An aspartate on a helix, with an isoleucine and two leucines close by, marked the middle of this site on a DUF86 domain-containing protein from Herbaspirillum. The binder was an antibody Fv, its heavy chain (HC) and light chain (LC) each numbered sequentially. All structures and outcomes here were computed predictions, never tested by experiment.

Target sequence: MLNSHAQDIASRYMLIVTRLAEMAGANLIVGDLVRAATRNCLVAMHAAGAECAEIRRWVGGLIGEHISSSAIPNARAMDTWVNARNHMEFLLFIEEHDELAGRAGFNAQRAKTFH

Starting design: VH: EVKLEESGGGLVQPGGSMKLSCAASGFYFSRSSMDWVRQSPEKGLEWVAEIESSSFDYAIHYAESVKGRFTVSRDDSKSSVYLQMNSLRAEDTGIYYCSGDSSDYWGQGTLVTVSA VL: QVVLTQSPGIMSASPGEKVTITCSASSSVYFMYWFQQKPGTSPKLWIYSNEFLASGVPARFRGSGSGTSYSLTISRMEAEDAATYYCQQSVYSPKTFGGGTKLEIK

Backbone model:
């Protein structure tokens, strides 16, 4: 059950990635921005009380729906959405499998350094 | 603990070649873009090159001033990024940093001096 | 290429004073990054994607702006904040840095 604050965070993320996909389609460099936006979304949703399963279902569903139902104009824009989803799955995997990472994946001071 | 360690700098004559290495540990190297950035008193900080992760097909971008002379590469199995520098010029002199994970981490830098 | 012009080049501030450093882009850049550098050390990511503080950055720092105009603000200057600050855009190739703002403590 995803609360409304977490839903608002996810909606803003979708707008950000839409913009990044447009930028990628115009041959702008977006890789670091996609990774940062995704991490910030997940950290904020987690801080708002969303569990990893809820985040995966809600955000993953929104991305999947967008990819399936939207006219995405070119391969670079499509790659941006696919990479956003893949990075989300990676970050959720780390958080869910603390044993593999050795620490919490969404800890703001350590989220980018987990191994 | 995240570490980035540049090596391979030194004194080289104009027209010469040099290869810099940056060894990384403590973060998911294969999921990160890596950048080379140089610094000199005359030009301040100057971005040199980026190589993306496999997620973006290892896309490479260069500063115009180094295109055709420098080649960036990476070896994910060794958690390392490299900068091959050819046809070196005096204006290439500076401290060369590698940076990673959206510029969150920087090495200590390695000095390259191009002088006759 | 996108030219980033920082202002001022050098400034001083007393402890507790509000500090604002600006970065003007020659064309719209979407997102701005800020780095802090102290003498003898490498740059550190300070603010990313306009407004997000890097790990370990004190809450007194704030990034803001859009389009061609961006700023870094320190709500209350502390002695440890004395450093050189650089802005960077990273979406247009070549990625470019500003010339830096040296911030000194009075």
């Amino acid at each position: 059950m995803l609360n409304s604050h977490a839903q608002d965070i996810a909606s803003r993320y979708m707008l950000i990635v839409t913009r990044l996909a447009e930028m990628a389609g115009a041959n702008l460099i977006v890789g670091d921005l996609v990774r940062a936006a995704t991490r910030n979304c997940l950290v904020a949703m987690h801080a708002a009380g969303a569990e990893c399963a809820e985040i995966r279902r809600w955000v993953g569903g929104l991305i999947g729906e967008h990819i399936s139902s939207s006219a995405i104009p070119n391969a670079r824009a499509m790659d941006t959405w696919v990479n956003a989803r893949n990075h989300m799955e990676f970050l959720l995997f780390i958080e869910e499998h603390d044993e593999l990472a050795g620490r919490a994946g969404f800890n703001a001071q350590r989220a980018k350094t987990f191994h | 603990e995240v570490k980035l360690e540049e090596s391979g700098g030194g004194l080289v004559q104009p027209g010469g070649s040099m290869k810099l290495s940056c060894a990384a540990s403590g973060f998911y190297f294969s999921r990160s873009s890596m950048d080379w950035v140089r610094q000199s008193p005359e030009k301040g900080l100057e971005w040199v090159a980026e190589i993306e992760s496999s997620s973006f097909d290892y896309a490479i971008h260069y500063a115009e001033s180094v295109k055709g002379r420098f080649t960036v590469s990476r070896d994910d199995s060794k958690s390392s990024v490299y900068l091959q520098m050819n046809s070196l010029r005096a204006e290439d002199t500076g401290i060369y940093y590698c940076s990673g994970d959206s510029s969150d981490y920087w090495g200590q830098g390695t000095l390259v001096t191009v002088s006759a | 290429q996108v030219v980033l012009t920082q202002s001022p080049g050098i400034m001083s501030a007393s402890p507790g004073e509000k500090v604002t450093i600006t970065c003007s882009a020659s064309s719209s850049v979407y997102f701005m990054y800020w780095f802090q550098q102290k003498p003898g050390t490498s740059p550190k990511l300070w603010i990313y994607s306009n407004e997000f503080l890097a790990s370990g950055v004190p809450a007194r720092f704030r990034g803001s702006g859009s389009g061609t105009s961006y700023s870094l603000t320190i709500s209350r200057m502390e002695a440890e904040d004395a450093a050189t600050y650089y802005c960077q855009q990273s979406v247009y190739s070549p990625k470019t840095f500003g010339g830096g703002t040296k911030l000194e403590i009075k």

In this first working design, HC Ser33 and Ser102 hydrogen-bonded to that aspartate, target Asp32, and HC Glu52 formed a salt bridge with target Arg35. The LC covered target Met23, Leu28, Ile29 and Leu33.

The first candidate had glutamine in place of LC Ser55, and the predicted effect on binding was neutral. Neither polar side chain held a steady target contact from this CDR-L2 position, and the edit was set aside.

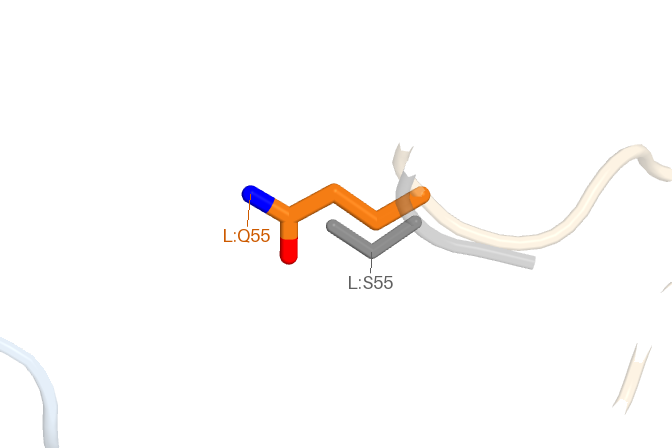
Glutamine in place of LC Ser55, with the old binder laid onto the new pose; the old side chain is gray, the new one orange, and target residues, blue in close-ups, are too distant to appear here. Dashes in these pictures mark polar contacts in a single prediction; the description keeps to bonds found in a majority of the models.

Glutamate in place of HC Phe27, with glycine in place of LC Ser49, likely disfavored complex formation strongly. Neither original residue had steady target contacts, and the candidate had no reliable pose. Losing the phenylalanine may have loosened CDR-H1, but the edits could not be judged separately.

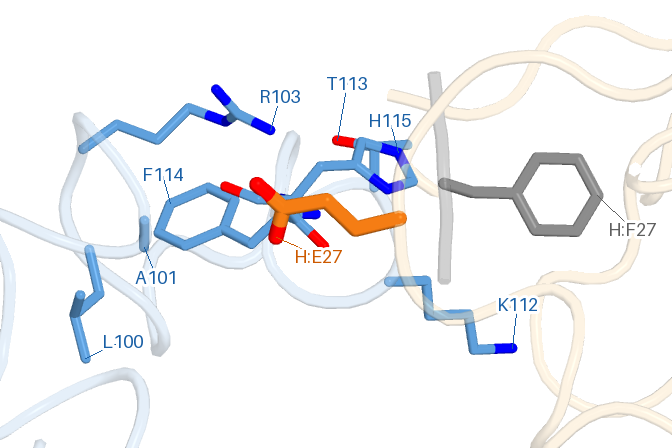
Glutamate in place of HC Phe27, laid onto the earlier pose near target Leu100, Arg103 and Phe114.

With aspartate in place of LC Ser90, the binder was expected to prove far inferior. The CDR-L3 serine had only grazed target Ile29, and no dependable pose emerged after the edit. A new negative charge may have been costly near both a hydrophobic patch and target Asp32.

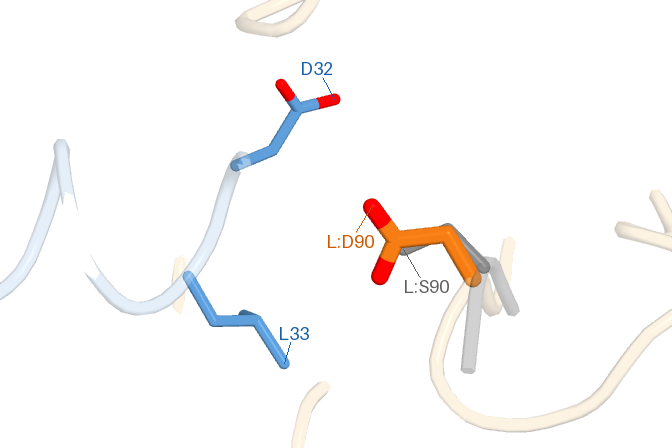
Aspartate in place of LC Ser90, laid onto the earlier pose beside target Asp32 and Leu33.

For histidine in place of HC Ser102 and leucine in place of LC Tyr92, predicted affinity fell far below the working design's. The CDR-H3 serine had hydrogen-bonded to and rested against target Asp32, while the CDR-L3 tyrosine lay on target Leu28. The candidate could not be placed confidently. A ring might have crowded Asp32, though either edit could have been responsible.

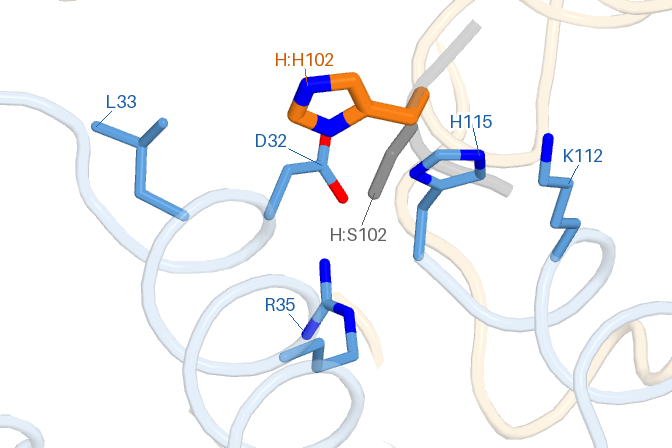
Histidine in place of HC Ser102, with target Asp32, Leu33 and Arg35.

Threonine in place of HC Ser53 was likely an improvement. Both residues only brushed target Arg35, so direct contacts did not explain it. The pose shifted, perhaps because the branched side chain altered how CDR-H2 sat. This candidate became the working design.

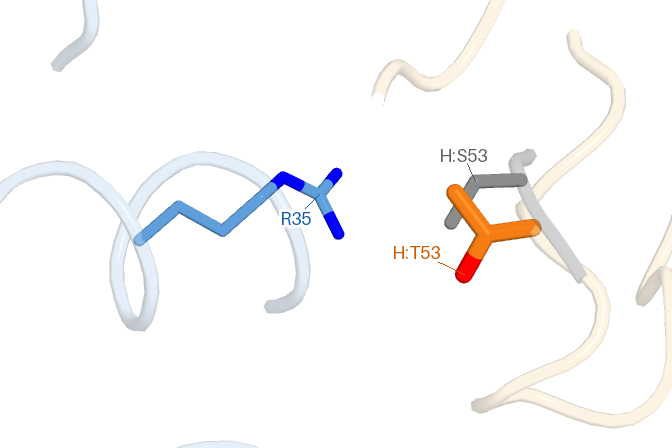
Threonine in place of HC Ser53, beside target Arg35.

After asparagine in place of LC Tyr92, modelled binding was on par with the working design. Packing on target Leu28 dwindled to a light touch, but the pose moved, bringing HC Ser55 against target Asn83 and LC Ser93 against target Ile29. Those gains may have compensated for the missing ring. The tyrosine stayed.

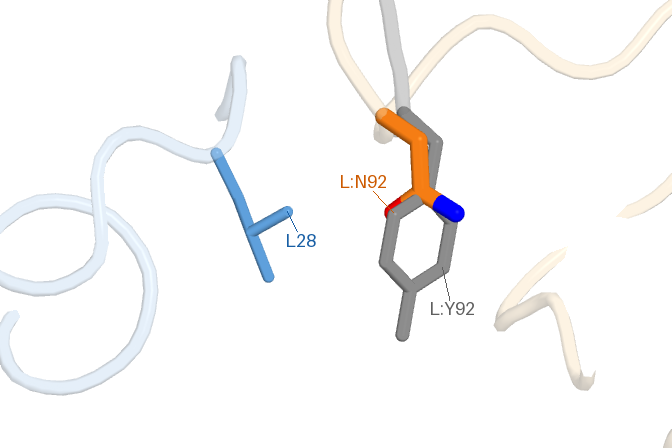
Asparagine in place of LC Tyr92, beside target Leu28.

Isoleucine in place of HC Arg31 came with glutamine in place of HC Phe56, and the computed effect on binding was highly unfavorable. The CDR-H1 arginine had lain against target Phe90, and the CDR-H2 phenylalanine against target Gly31 and Asn83. No trustworthy pose remained. Glycine leaves a flat patch that a ring covers well, so either loss could have mattered.

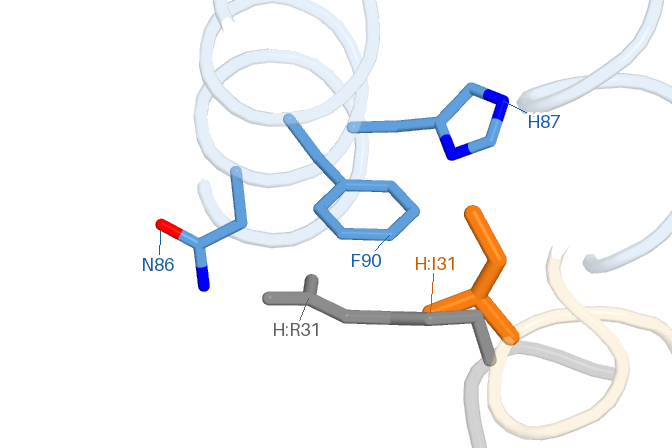
Isoleucine in place of HC Arg31, with target Asn86, His87 and Phe90.

Glutamate in place of HC Asp101, plus tyrosine in place of LC Phe31, likely left complex formation about unchanged. Neither acid in CDR-H3 touched the target steadily, and either ring in CDR-L1 packed on target Leu33. The pose shifted and LC Val91 reached target Leu28. Both edits preserved the basic chemistry, and neither was kept.

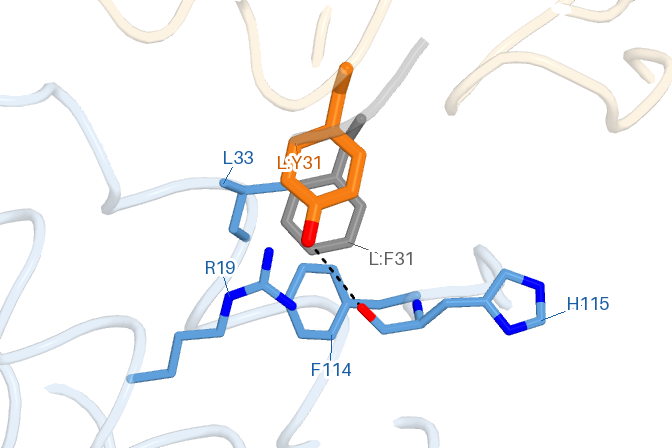
Tyrosine in place of LC Phe31, with target Arg19, Leu33, Phe114 and His115.

With isoleucine in place of HC Tyr28 and arginine in place of LC Lys95, the binder was predicted to be much poorer. The CDR-H1 tyrosine had covered target Phe90 and Ile94, and the CDR-L3 lysine had lain along target Ile29. The new pose was too uncertain to read. Isoleucine offers less flat surface and arginine a broader tip, but neither edit was isolated.

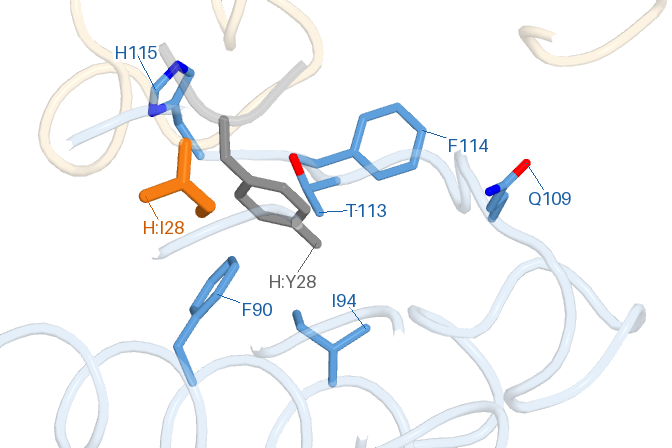
Isoleucine in place of HC Tyr28, with target Phe90 and Ile94 among its neighbors.

For tyrosine in place of HC Ser55 and leucine in place of LC Tyr30, computed affinity decreased. In CDR-H2, a backbone hydrogen bond to target Asn83 gave way to packing on Asn83 and Asn86. In CDR-L1, the tyrosine had spanned target Arg19, Met23 and Leu28, whereas leucine reached only Met23. LC Val91 picked up target Leu28, apparently without making up for these losses.

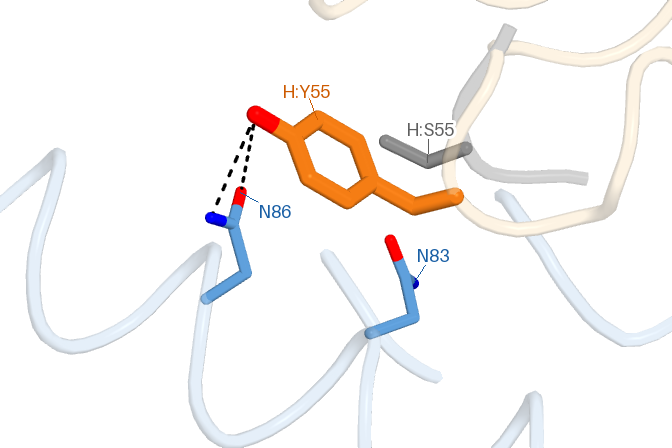
Tyrosine in place of HC Ser55, with target Asn83 and Asn86.

Serine in place of LC Lys95 was likely a major setback. Lysine had packed on target Ile29, but the short serine held no steady contact and the pose shifted. Lysine's hydrocarbon stem probably supplied useful hydrophobic surface. The earlier candidate with arginine cautioned against assuming that any long, positive side chain would do.

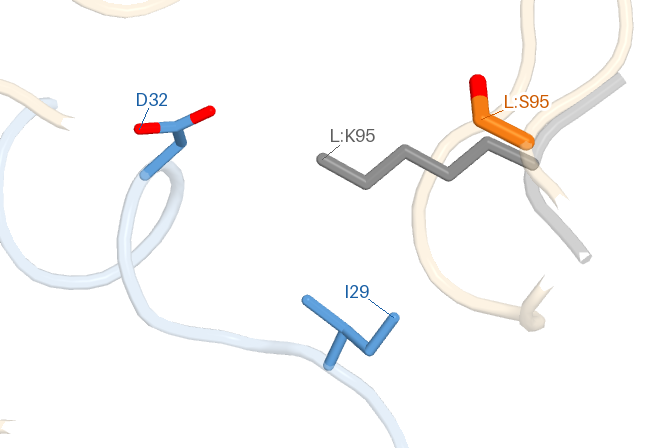
Serine in place of LC Lys95, with target Ile29 and Asp32.

Predicted binding after asparagine in place of HC Ser102 was far better than the working design's. Asparagine still packed on target Asp32, while the hydrogen bond now involved backbone, and LC Phe52 came to rest on target Lys112. A compact, neutral amide may have fitted beside the aspartate more snugly than serine, although these modest changes hardly explained so large a gain. The edit was carried forward.

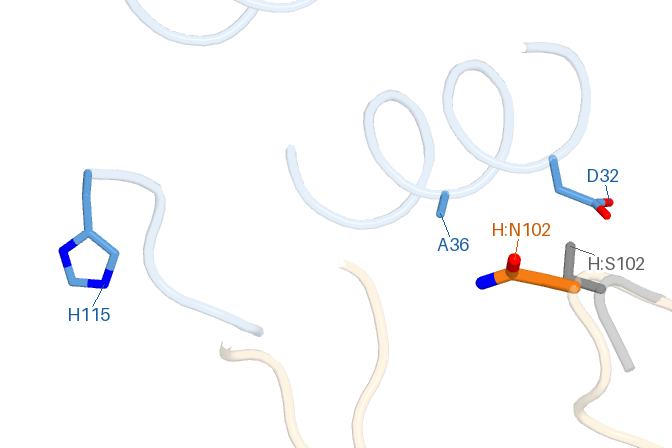
Asparagine in place of HC Ser102, with target Asp32, Ala36 and His115.

Asparagine in place of HC Arg31 was paired with glutamate in place of LC Ala54, and the modelled effect on binding was very unfavorable. The asparagine still touched target Phe90, and the CDR-L2 glutamate formed a salt bridge with target Arg110 where alanine had no steady contact. HC Ser55 gained a hydrogen bond to target Asn86, HC Phe56 reached target Val30 and Thr80, and two close pairs of like charges separated. However, HC Asn102 lost its backbone hydrogen bond to target Asp32, which may have outweighed all of that.

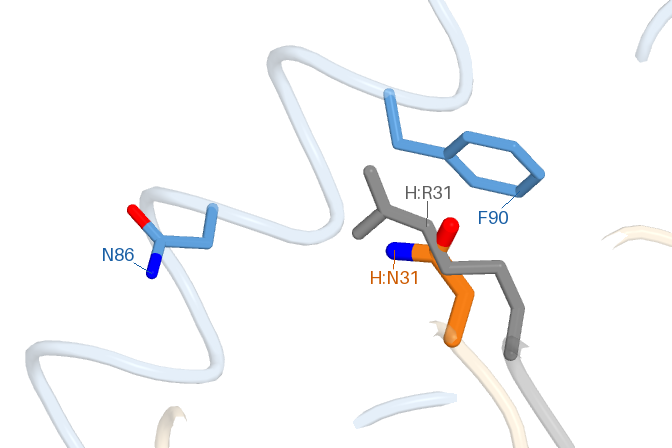
Asparagine in place of HC Arg31, with target Asn86 and Phe90.

Methionine in place of LC Ser49, together with glutamine in place of LC Ser55, likely favored complex formation. Serine at position 49 of CDR-L2 had scarcely reached target Leu33, while the longer, hydrophobic methionine packed against it. Framework residue LC Tyr48 also settled onto target Ala36 and Asn40. Position 55 still had no steady contact and its glutamine had been neutral alone in the starting design, which suggested methionine was the contributor. Both edits entered the working design.

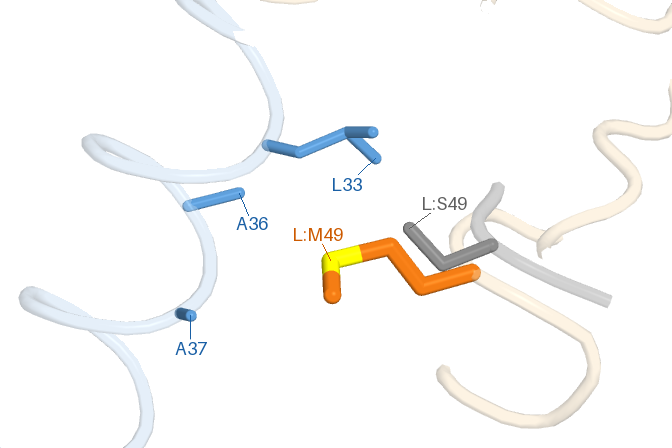
Methionine in place of LC Ser49, with target Leu33, Ala36 and Ala37.

With arginine in place of LC Ser93, the binder was expected to be much weaker. The CDR-L3 serine had just skimmed target Ile29. Arginine packed on it and hydrogen-bonded to target Asn27, including its backbone, but also approached target Arg76, and the binder adopted a different pose. Bulk and charge repulsion plausibly cost more than the new bonds returned.

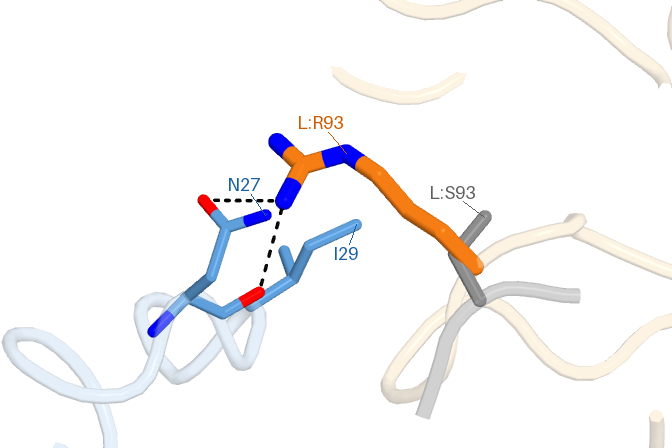
Arginine in place of LC Ser93, with target Asn27 and Ile29.

For threonine in place of HC Ser55 and leucine in place of LC Val91, predicted affinity dropped. Threonine packed on target Val82 and Asn83 but lacked serine's hydrogen bonds to Asn83. In CDR-L3, leucine kept valine's packing on target Met23 and backbone bond to Ile29, and added Leu28 and Leu33. As the pose shifted, HC Phe56 and LC Phe52 gained contacts, but LC Tyr30 left target Leu28 and LC Phe31 left target Met23. The extra bulk may simply have displaced neighboring rings while hydrogen bonding was lost.

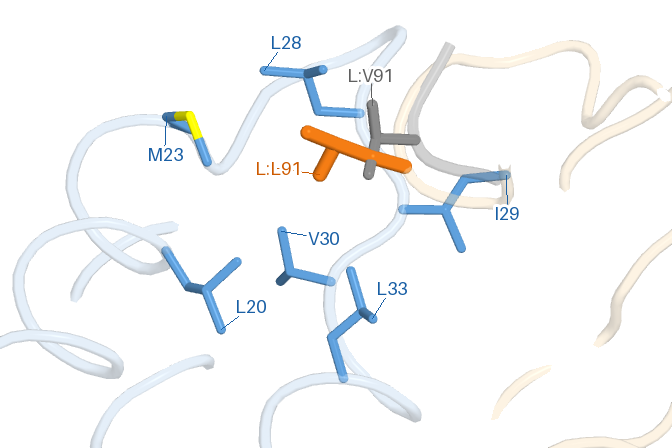
Leucine in place of LC Val91, with target Met23, Leu28, Ile29 and Leu33 among its neighbors.

The best design overall carried HC Thr53, HC Asn102, LC Met49 and LC Gln55. It was predicted to bind far better than the starting design, with a confidently modelled interface.

Final design: VH: EVKLEESGGGLVQPGGSMKLSCAASGFYFSRSSMDWVRQSPEKGLEWVAEIETSSFDYAIHYAESVKGRFTVSRDDSKSSVYLQMNSLRAEDTGIYYCSGDNSDYWGQGTLVTVSA VL: QVVLTQSPGIMSASPGEKVTITCSASSSVYFMYWFQQKPGTSPKLWIYMNEFLAQGVPARFRGSGSGTSYSLTISRMEAEDAATYYCQQSVYSPKTFGGGTKLEIK

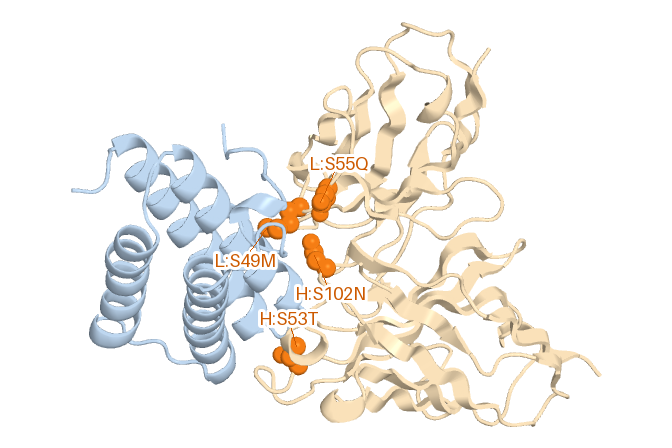
The final complex, with the target pale blue, the binder pale orange and the side chains that differ from the start as orange spheres.

At target Asp32, the predictions favored compact, neutral hydrogen-bonding partners: HC Asn102, accompanied by HC Ser33. Around target Met23, Leu28, Ile29 and Leu33, they favored hydrophobic cover from the rings of LC Tyr30 and Phe31, the reach of LC Met49 and the stem of LC Lys95, with LC Val91 supplying a backbone bond. LC Tyr92 was more dispensable. In CDR-H2, threonine was preferred to serine at HC 53, while HC Glu52 remained paired with target Arg35. Support for HC Tyr28 and Arg31 on target Phe90, HC Phe56 on target Gly31 and HC Ser55 on target Asn83 was less direct, coming from paired edits, as was that for LC Tyr30 and Val91.

The predictions argued against aspartate at LC 90, arginine at LC 93 and shortening LC Lys95. They also disfavored candidates that gained contacts while giving up the hydrogen bonds to target Asp32 or Asn83.